User: Which surface of the Moraxella plasmid stabilization protein does this nanobody cover?

Target: MYTIEFDPDYEQELEFILTGIVLDYTVAYAEKIVAIIDDTIQTLKHQPKLFAIYADVPMYRKFLIDGKYAIFYIANDDAKTVRIVHIFPAVRDLPYLLQ

Starting nanobody: QVQLQESGGGLVQPGGSLRLSCTASESIRNIAMVGWYRQISGKERELVARILLRRDFRDYSDSVKGRFTITRDNTKNTVYLQMNSLKRGDTAVYYCNAYTIRGGTLTEIWGQGTQVTVSS

Predicted complex (target, then binder):
């Protein structure tokens, strides 16, 4: 139903996170994180408003991956798109990082 | 899809050296990570060396530290494995592996492998 778009910022942030996981943990864990992200994004194709609006930056909706990473996206009903805009570790300074 | 081609394998005596090459069909600037793995007969494939291309960080298995060096040449889209002080236990098929991120998807790619034989 909805088309998925990825911002270049998200892609760079994902690469940085995944390579950090490989350094600190394992390639297998990096693959697990990617698999969870992919499954969630497939769900968003049919349920673009599944996750709550992020109160601090209400243009975004947010979901967590493995309790450790926050993904931010915008659902656009007029364009029928879900635009994946950021991924960050789930830390307390998220509003600053989203500016 | 990115394709990987290994070369440089062969027969070498103990104490000798070989340089393996892994050439990508596209610019390696689009590749997040390249690794060399090996499969010793009767064993599972194991990591030998890995380079995180955007961080320029290199990681080695304990069994090859100080003997093997992973390097890259962006102009040739090639990652090298310099193998010095080779031992009979280094005999294996060596595989190049890469991870790319495209459209938010992590994709794993393997080469076909190159045989390295260390024998007198």
């Amino acid at each position: 139903m909805y088309t998925i778009e990825f911002d270049p910022d998200y892609e760079q942030e994902l690469e940085f996170i995944l390579t950090g996981i490989v350094l600190d943990y394992t390639v297998a864990y990096a693959e697990k994180i990617v698999a969870i992200i992919d499954d969630t994004i497939q769900t968003l194709k049919h349920q673009p408003k599944l996750f709550a609006i992020y109160a601090d930056v209400p243009m975004y909706r947010k979901f967590l991956i493995d309790g450790k990473y926050a993904i931010f996206y915008i659902a656009n009903d007029d364009a029928k798109t879900v635009r994946i805009v950021h991924i960050f570790p789930a830390v307390r300074d998220l509003p600053y990082l989203l500016q | 899809q990115v394709q990987l081609q290994e070369s440089g394998g062969g027969l070498v005596q103990p104490g000798g050296s070989l340089r393996l090459s892994c050439t990508a069909s596209e610019s390696i600037r689009n590749i997040a990570m390249v690794g060399w793995y090996r499969q010793i007969s009767g064993k599972e494939r194991e990591l030998v060396a890995r380079i995180l291309l955007r961080r320029d960080f290199r990681d080695y298995s304990d069994s090859v530290k100080g003997r093997f060096t992973i390097t890259r040449d962006n102009t040739k889209n090639t990652v090298y494995l310099q193998m010095n002080s080779l031992k009979r236990g280094d005999t294996a098929v060596y595989y190049c592996n890469a991870y790319t991120i495209r459209g938010g998807t992590l994709t794993e790619i393997w080469g076909q492998g190159t045989q390295v034989t260390v024998s007198s």

Model: It covers a largely helical face, including the target's L14, E15, F16, L18, T19, V22 and L23, with V27, E31 and V34 further along. Numbering is sequential along each chain, with no antibody scheme. All structures here are predicted, and the binding outcomes are computed from them, not measured.

User: What does R54L in the binder do to the interaction?

Model: It is predicted to loosen it. R54, in CDR2, forms a salt bridge with target E15. Leucine cannot do that, and the mutant has no reliable docked position. This spot may suit a polar side chain better than an oily one.

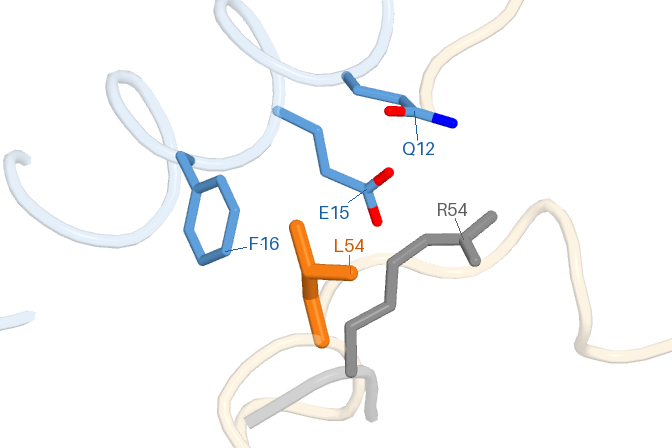
R54L near target Q12, E15 and F16, with the old side chain gray, the new one orange and target residues blue. Only one of the repeated predictions is pictured each time, with dashes for its possible hydrogen bonds; some don't hold up in repeat predictions, and the text doesn't count them.

User: Would R55Y tighten or loosen the grip?

Model: Loosen it, by prediction. The binder's R55, also in CDR2, lies against target F16 and hydrogen-bonds to T19. With tyrosine the binding arrangement becomes uncertain, perhaps because a rigid ring cannot copy arginine's flexible reach.

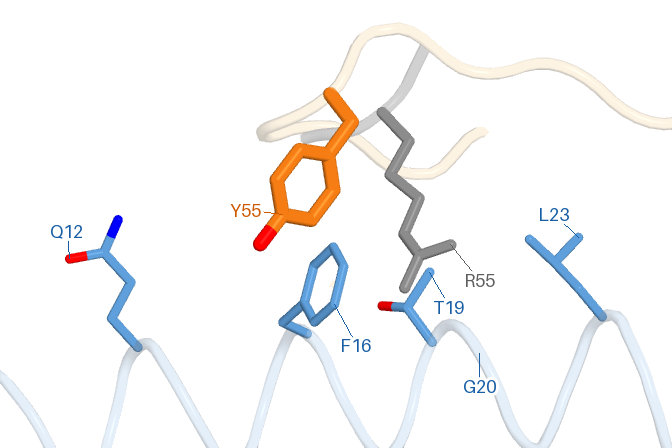
R55Y beside target F16, T19, G20 and L23.

User: With R55W, is binding increased, decreased or unchanged?

Model: Decreased, as modelled. Tryptophan offers a broad surface and a hydrogen-bond donor, yet no dependable complex emerges. Its donor may be poorly placed to replace arginine's bond to target T19.

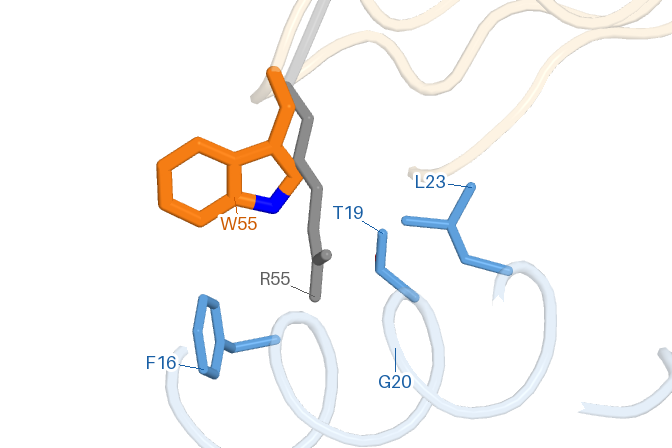
R55W beside target F16, T19, G20 and L23.

User: How does R54L+G104T affect the interaction?

Model: It is expected to loosen it. The binder's G104, in CDR3, only grazes target L14, and the salt bridge to target E15 is again removed. The mutant cannot be placed with confidence. Since R54L is unfavorable alone, this says little about the threonine.

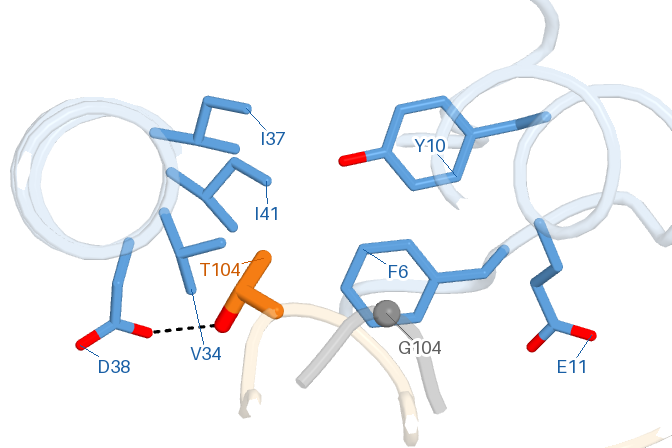
G104T among target F6, Y10, V34, I37 and D38.

User: Which way does G104K move the grip?

Model: Toward a looser one, in the prediction. Glycine's faint contact with target L14 gives way to an unresolved docking. A long, charged lysine may be hard to accommodate near this mostly hydrophobic patch.

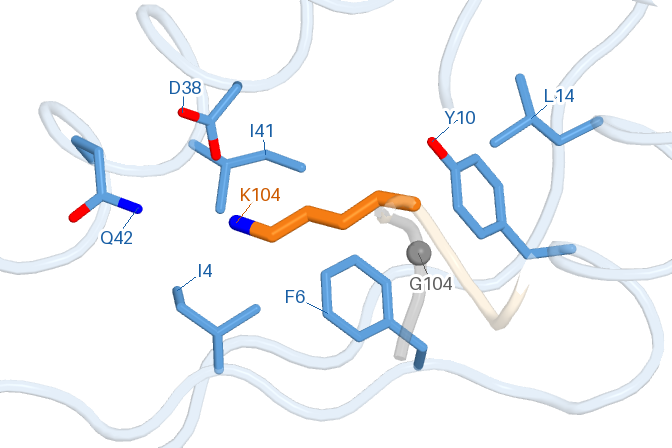
G104K laid onto the earlier design's pose, near target F6, Y10, L14, D38 and I41.

User: How would you classify binding with I101L+G103P?

Model: Predicted to decrease. In the binder's CDR3, I101 rests against target L14, E15 and L18, while G103 skims F6 and E11. The mutant has no trustworthy pose, so contacts cannot explain the result or separate the edits.

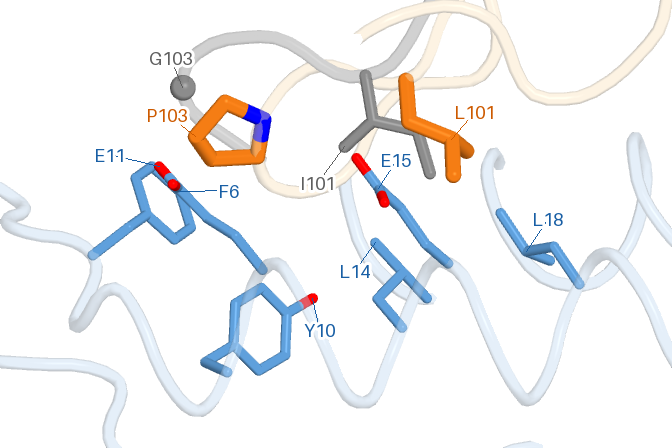
I101L+G103P near target F6, E11, L14, E15 and L18.

User: What happens to the interaction with R55F?

Model: It loosens in the model. Phenylalanine cannot make arginine's hydrogen bond to target T19, and the placement is again uncertain. Every aromatic replacement fares worse, suggesting that a ring near target F16 is no substitute for arginine. The starting design remains the running best.

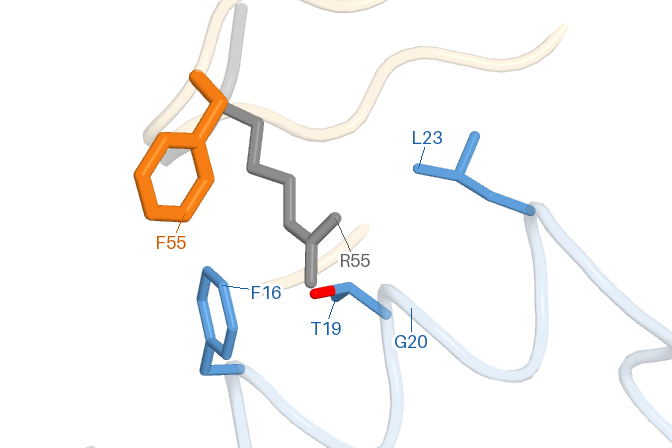
R55F laid onto the earlier design's pose, near target F16, T19, G20 and L23.

User: Does A32F make the grip tighter or looser?

Model: Much tighter, by prediction. The binder's A32, in CDR1, touches only target E15. Phenylalanine keeps that contact and extends across L18, T19 and V22, plausibly filling space along the helix that alanine leaves empty. The binder's L106 also gains contact with target E31. This mutant becomes the running best.

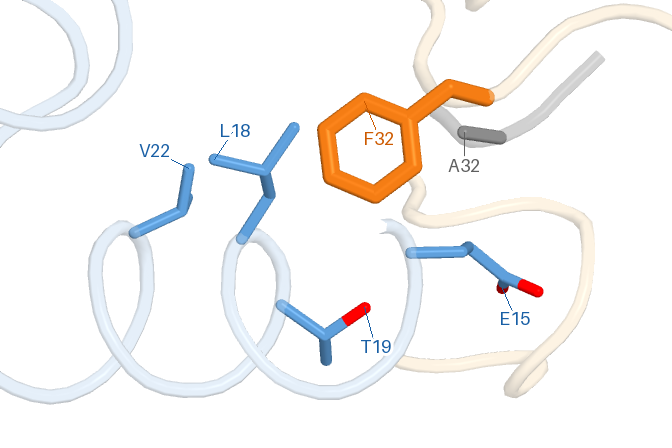
A32F against target E15, L18, T19 and V22.

User: On that background, does R54E+I101L+G103P increase binding, decrease it or leave it unchanged?

Model: It increases predicted binding, and all three edits join the running best. E54 gives up the salt bridge but lies against target E15 and F16. L101 keeps isoleucine's contacts with target E15 and L18, and P103 settles against target F6 and E11, which glycine only skims. Elsewhere, the binder's L52 gains target V22, while its Y99 loses a hydrogen bond to target E31.

Proline may steady the loop, but no edit can be credited alone. The CDR3 pair is unfavorable in the starting design, so its value appears to depend on F32, E54 or both.

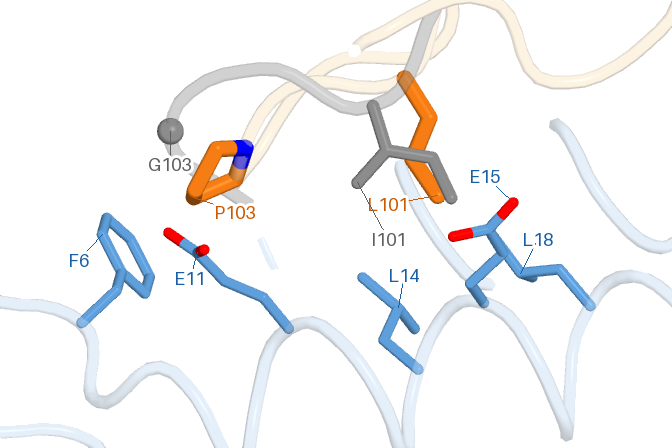
I101L+G103P against target F6, E11, L14, E15 and L18.

User: What does M33I do to the interaction?

Model: It is predicted to loosen it greatly. The binder's M33, in CDR1, lightly brushes target V22 and V27, whereas isoleucine makes fuller contact with V22 alone. That hardly explains so large a loss. Branching close to the backbone might fit poorly here. Methionine stays.

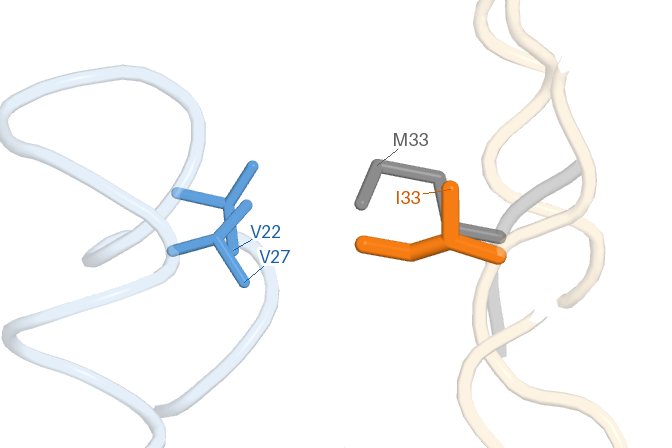
M33I near target V22 and V27.

User: Would F57H tighten or loosen the grip?

Model: Tighten it, as modelled, so H57 enters the running best. Both rings at this CDR2 position lean on target L23, and the contacts show no clear cause. A smaller, more polar ring may suit a partly exposed edge of the interface.

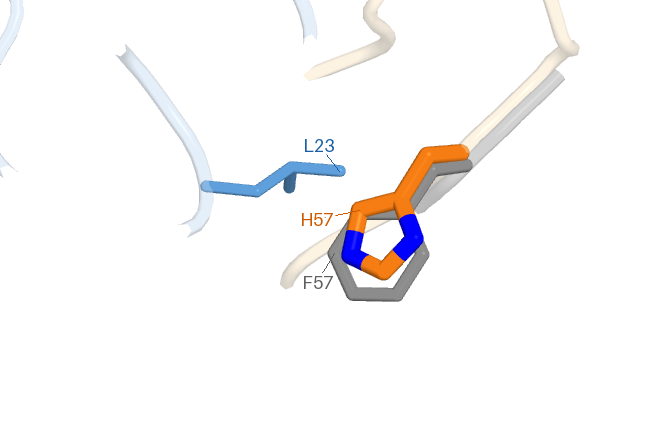
F57H beside target L23.

User: Is binding increased, decreased or unchanged with E54L?

Model: Decreased, by prediction. Leucine touches target E15 and F16 just as glutamate does, but the binder's neighboring R55 loses its hydrogen bond to the backbone of target F16. Glutamate may help position that arginine. Leucine trails both charged residues tried here, and E54 stays.

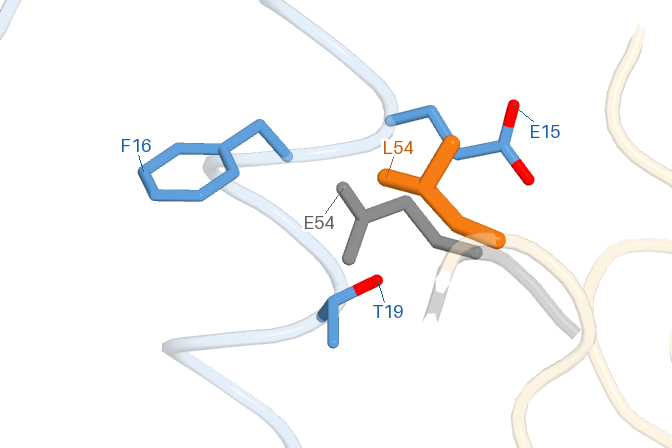
E54L near target E15, F16 and T19.

User: How does the interaction respond to Y99I?

Model: It is expected to loosen sharply. The binder's Y99, in CDR3, spans target V27 and E31, and with isoleucine no convincing pose remains. A shorter, branched side chain probably cannot cover the same surface as the ring.

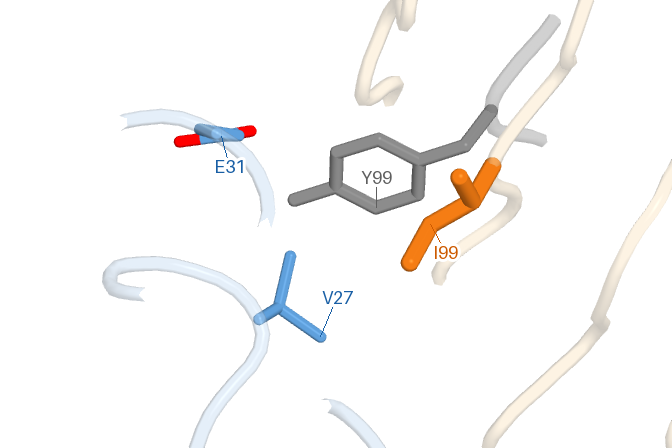
Y99I near target V27 and E31.

User: What about the grip with G104T alone?

Model: It tightens in the prediction, and T104 is carried forward. Glycine only grazes target F6, V34 and D38, while threonine sits against F6 and D38. The binder's P103 gains a backbone hydrogen bond to target Y10, though its Y99 loses contact with target E31. A compact side chain with both a methyl and a hydroxyl seems to suit this boundary between aromatic and acidic residues.

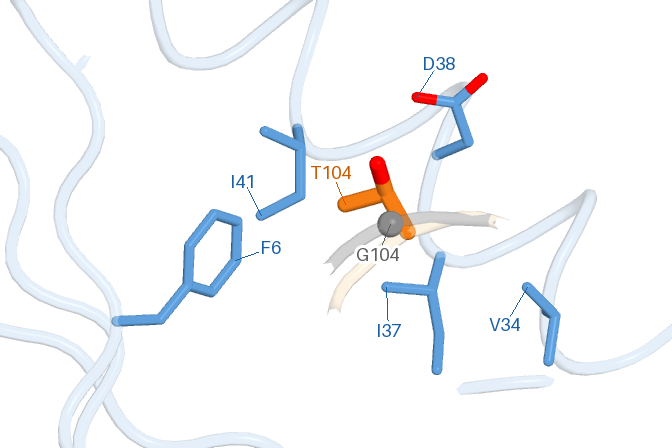
G104T near target F6, V34, I37, D38 and I41.

User: How would you classify binding with Y99F?

Model: Essentially unchanged, as computed. Phenylalanine retains tyrosine's contact with target V27 and also touches E31. Set beside the isoleucine result, this suggests that the ring matters and the hydroxyl is dispensable. The running best keeps Y99.

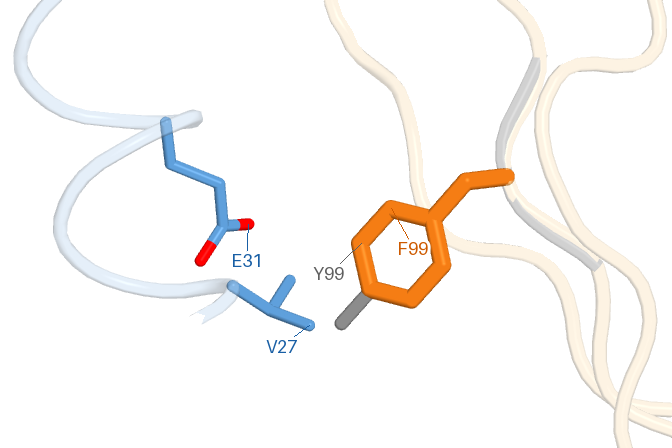
Y99F near target V27 and E31.

User: What does R55L+Y99K do to the interaction?

Model: It is predicted to loosen it greatly. L55 keeps contact with target T19 but loses arginine's contact and backbone hydrogen bond with F16. K99 still touches target V27 and adds a salt bridge to E31. The binder's T104 gains a hydrogen bond to target D38, while its E54 leaves target F16 and sits close to the like-charged E15.

The new polar bonds apparently cannot offset losing the arginine and the ring, although the blame cannot be divided between the edits. Neither is kept.

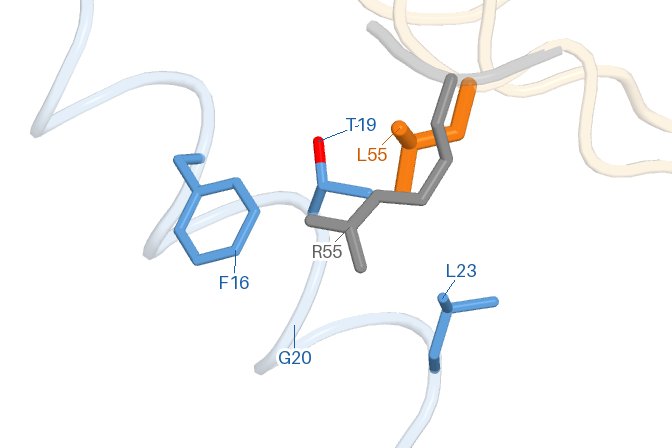
R55L near target F16, T19, G20 and L23.

User: Does I31L+T100K tighten or loosen the grip?

Model: It tightens the modelled grip, and both edits are kept. The binder's residue 31, in CDR1, barely reaches target E15 in either form, and residue 100, in CDR3, has no consistent target contact. Elsewhere, the binder's M33 gains firmer contact with target V22 and its L101 with target L14, though its E108 comes near the like-charged target E31. The benefit may be indirect, through loop shape, and cannot be assigned to either edit.

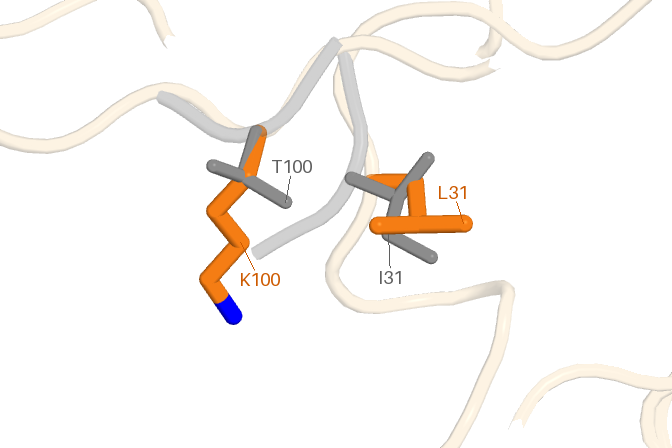
I31L+T100K, with no target residue close enough to be drawn.

User: Which design is best overall?

Model: That last mutant, which carries I31L+A32F+R54E+F57H+T100K+I101L+G103P+G104T. It is predicted to bind far better than the starting nanobody, with a confidently modelled interface.

Final nanobody: QVQLQESGGGLVQPGGSLRLSCTASESIRNLFMVGWYRQISGKERELVARILLERDHRDYSDSVKGRFTITRDNTKNTVYLQMNSLKRGDTAVYYCNAYKLRPTTLTEIWGQGTQVTVSS

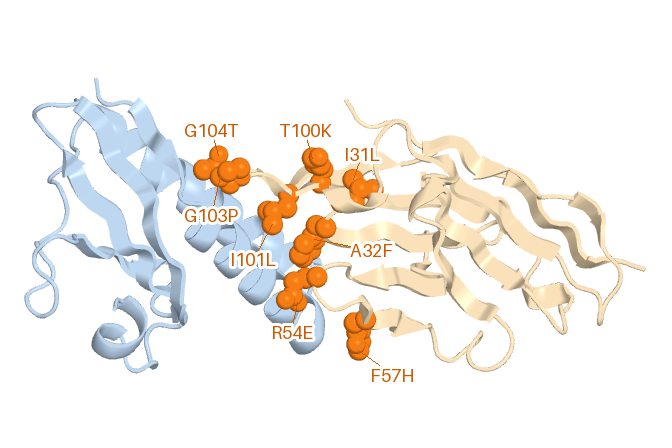
The whole final complex, with the target pale blue, the binder pale orange and side chains that differ from the start shown as orange spheres.

User: So what does this target want from a binder?

Model: The predictions favor broad hydrophobic coverage of its helical face. The clearest gain comes from a large aromatic residue at binder position 32, spanning target E15, L18, T19 and V22. Around it, the binder's M33 and L52 cover target V22, L101 meets target L14 and L18, and L106 reaches target A30 and V34. Binder position 99 wants a ring against target V27, either tyrosine or phenylalanine.

In CDR2, the predictions favor arginine at 55, hydrogen-bonding to the target helix, a charged neighbor at 54, and histidine over phenylalanine at 57 beside target L23. In CDR3, they favor a compact threonine at 104 against target F6 and D38. Proline at 103 meets target F6, Y10 and E11, but helps only as part of a favorable combination.

They disfavor isoleucine at binder positions 33 and 99, leucine at 54, aromatic rings at 55 and, at least in the starting design, lysine at 104. They also advise against giving up both R55 and the ring at 99, even for a new salt bridge.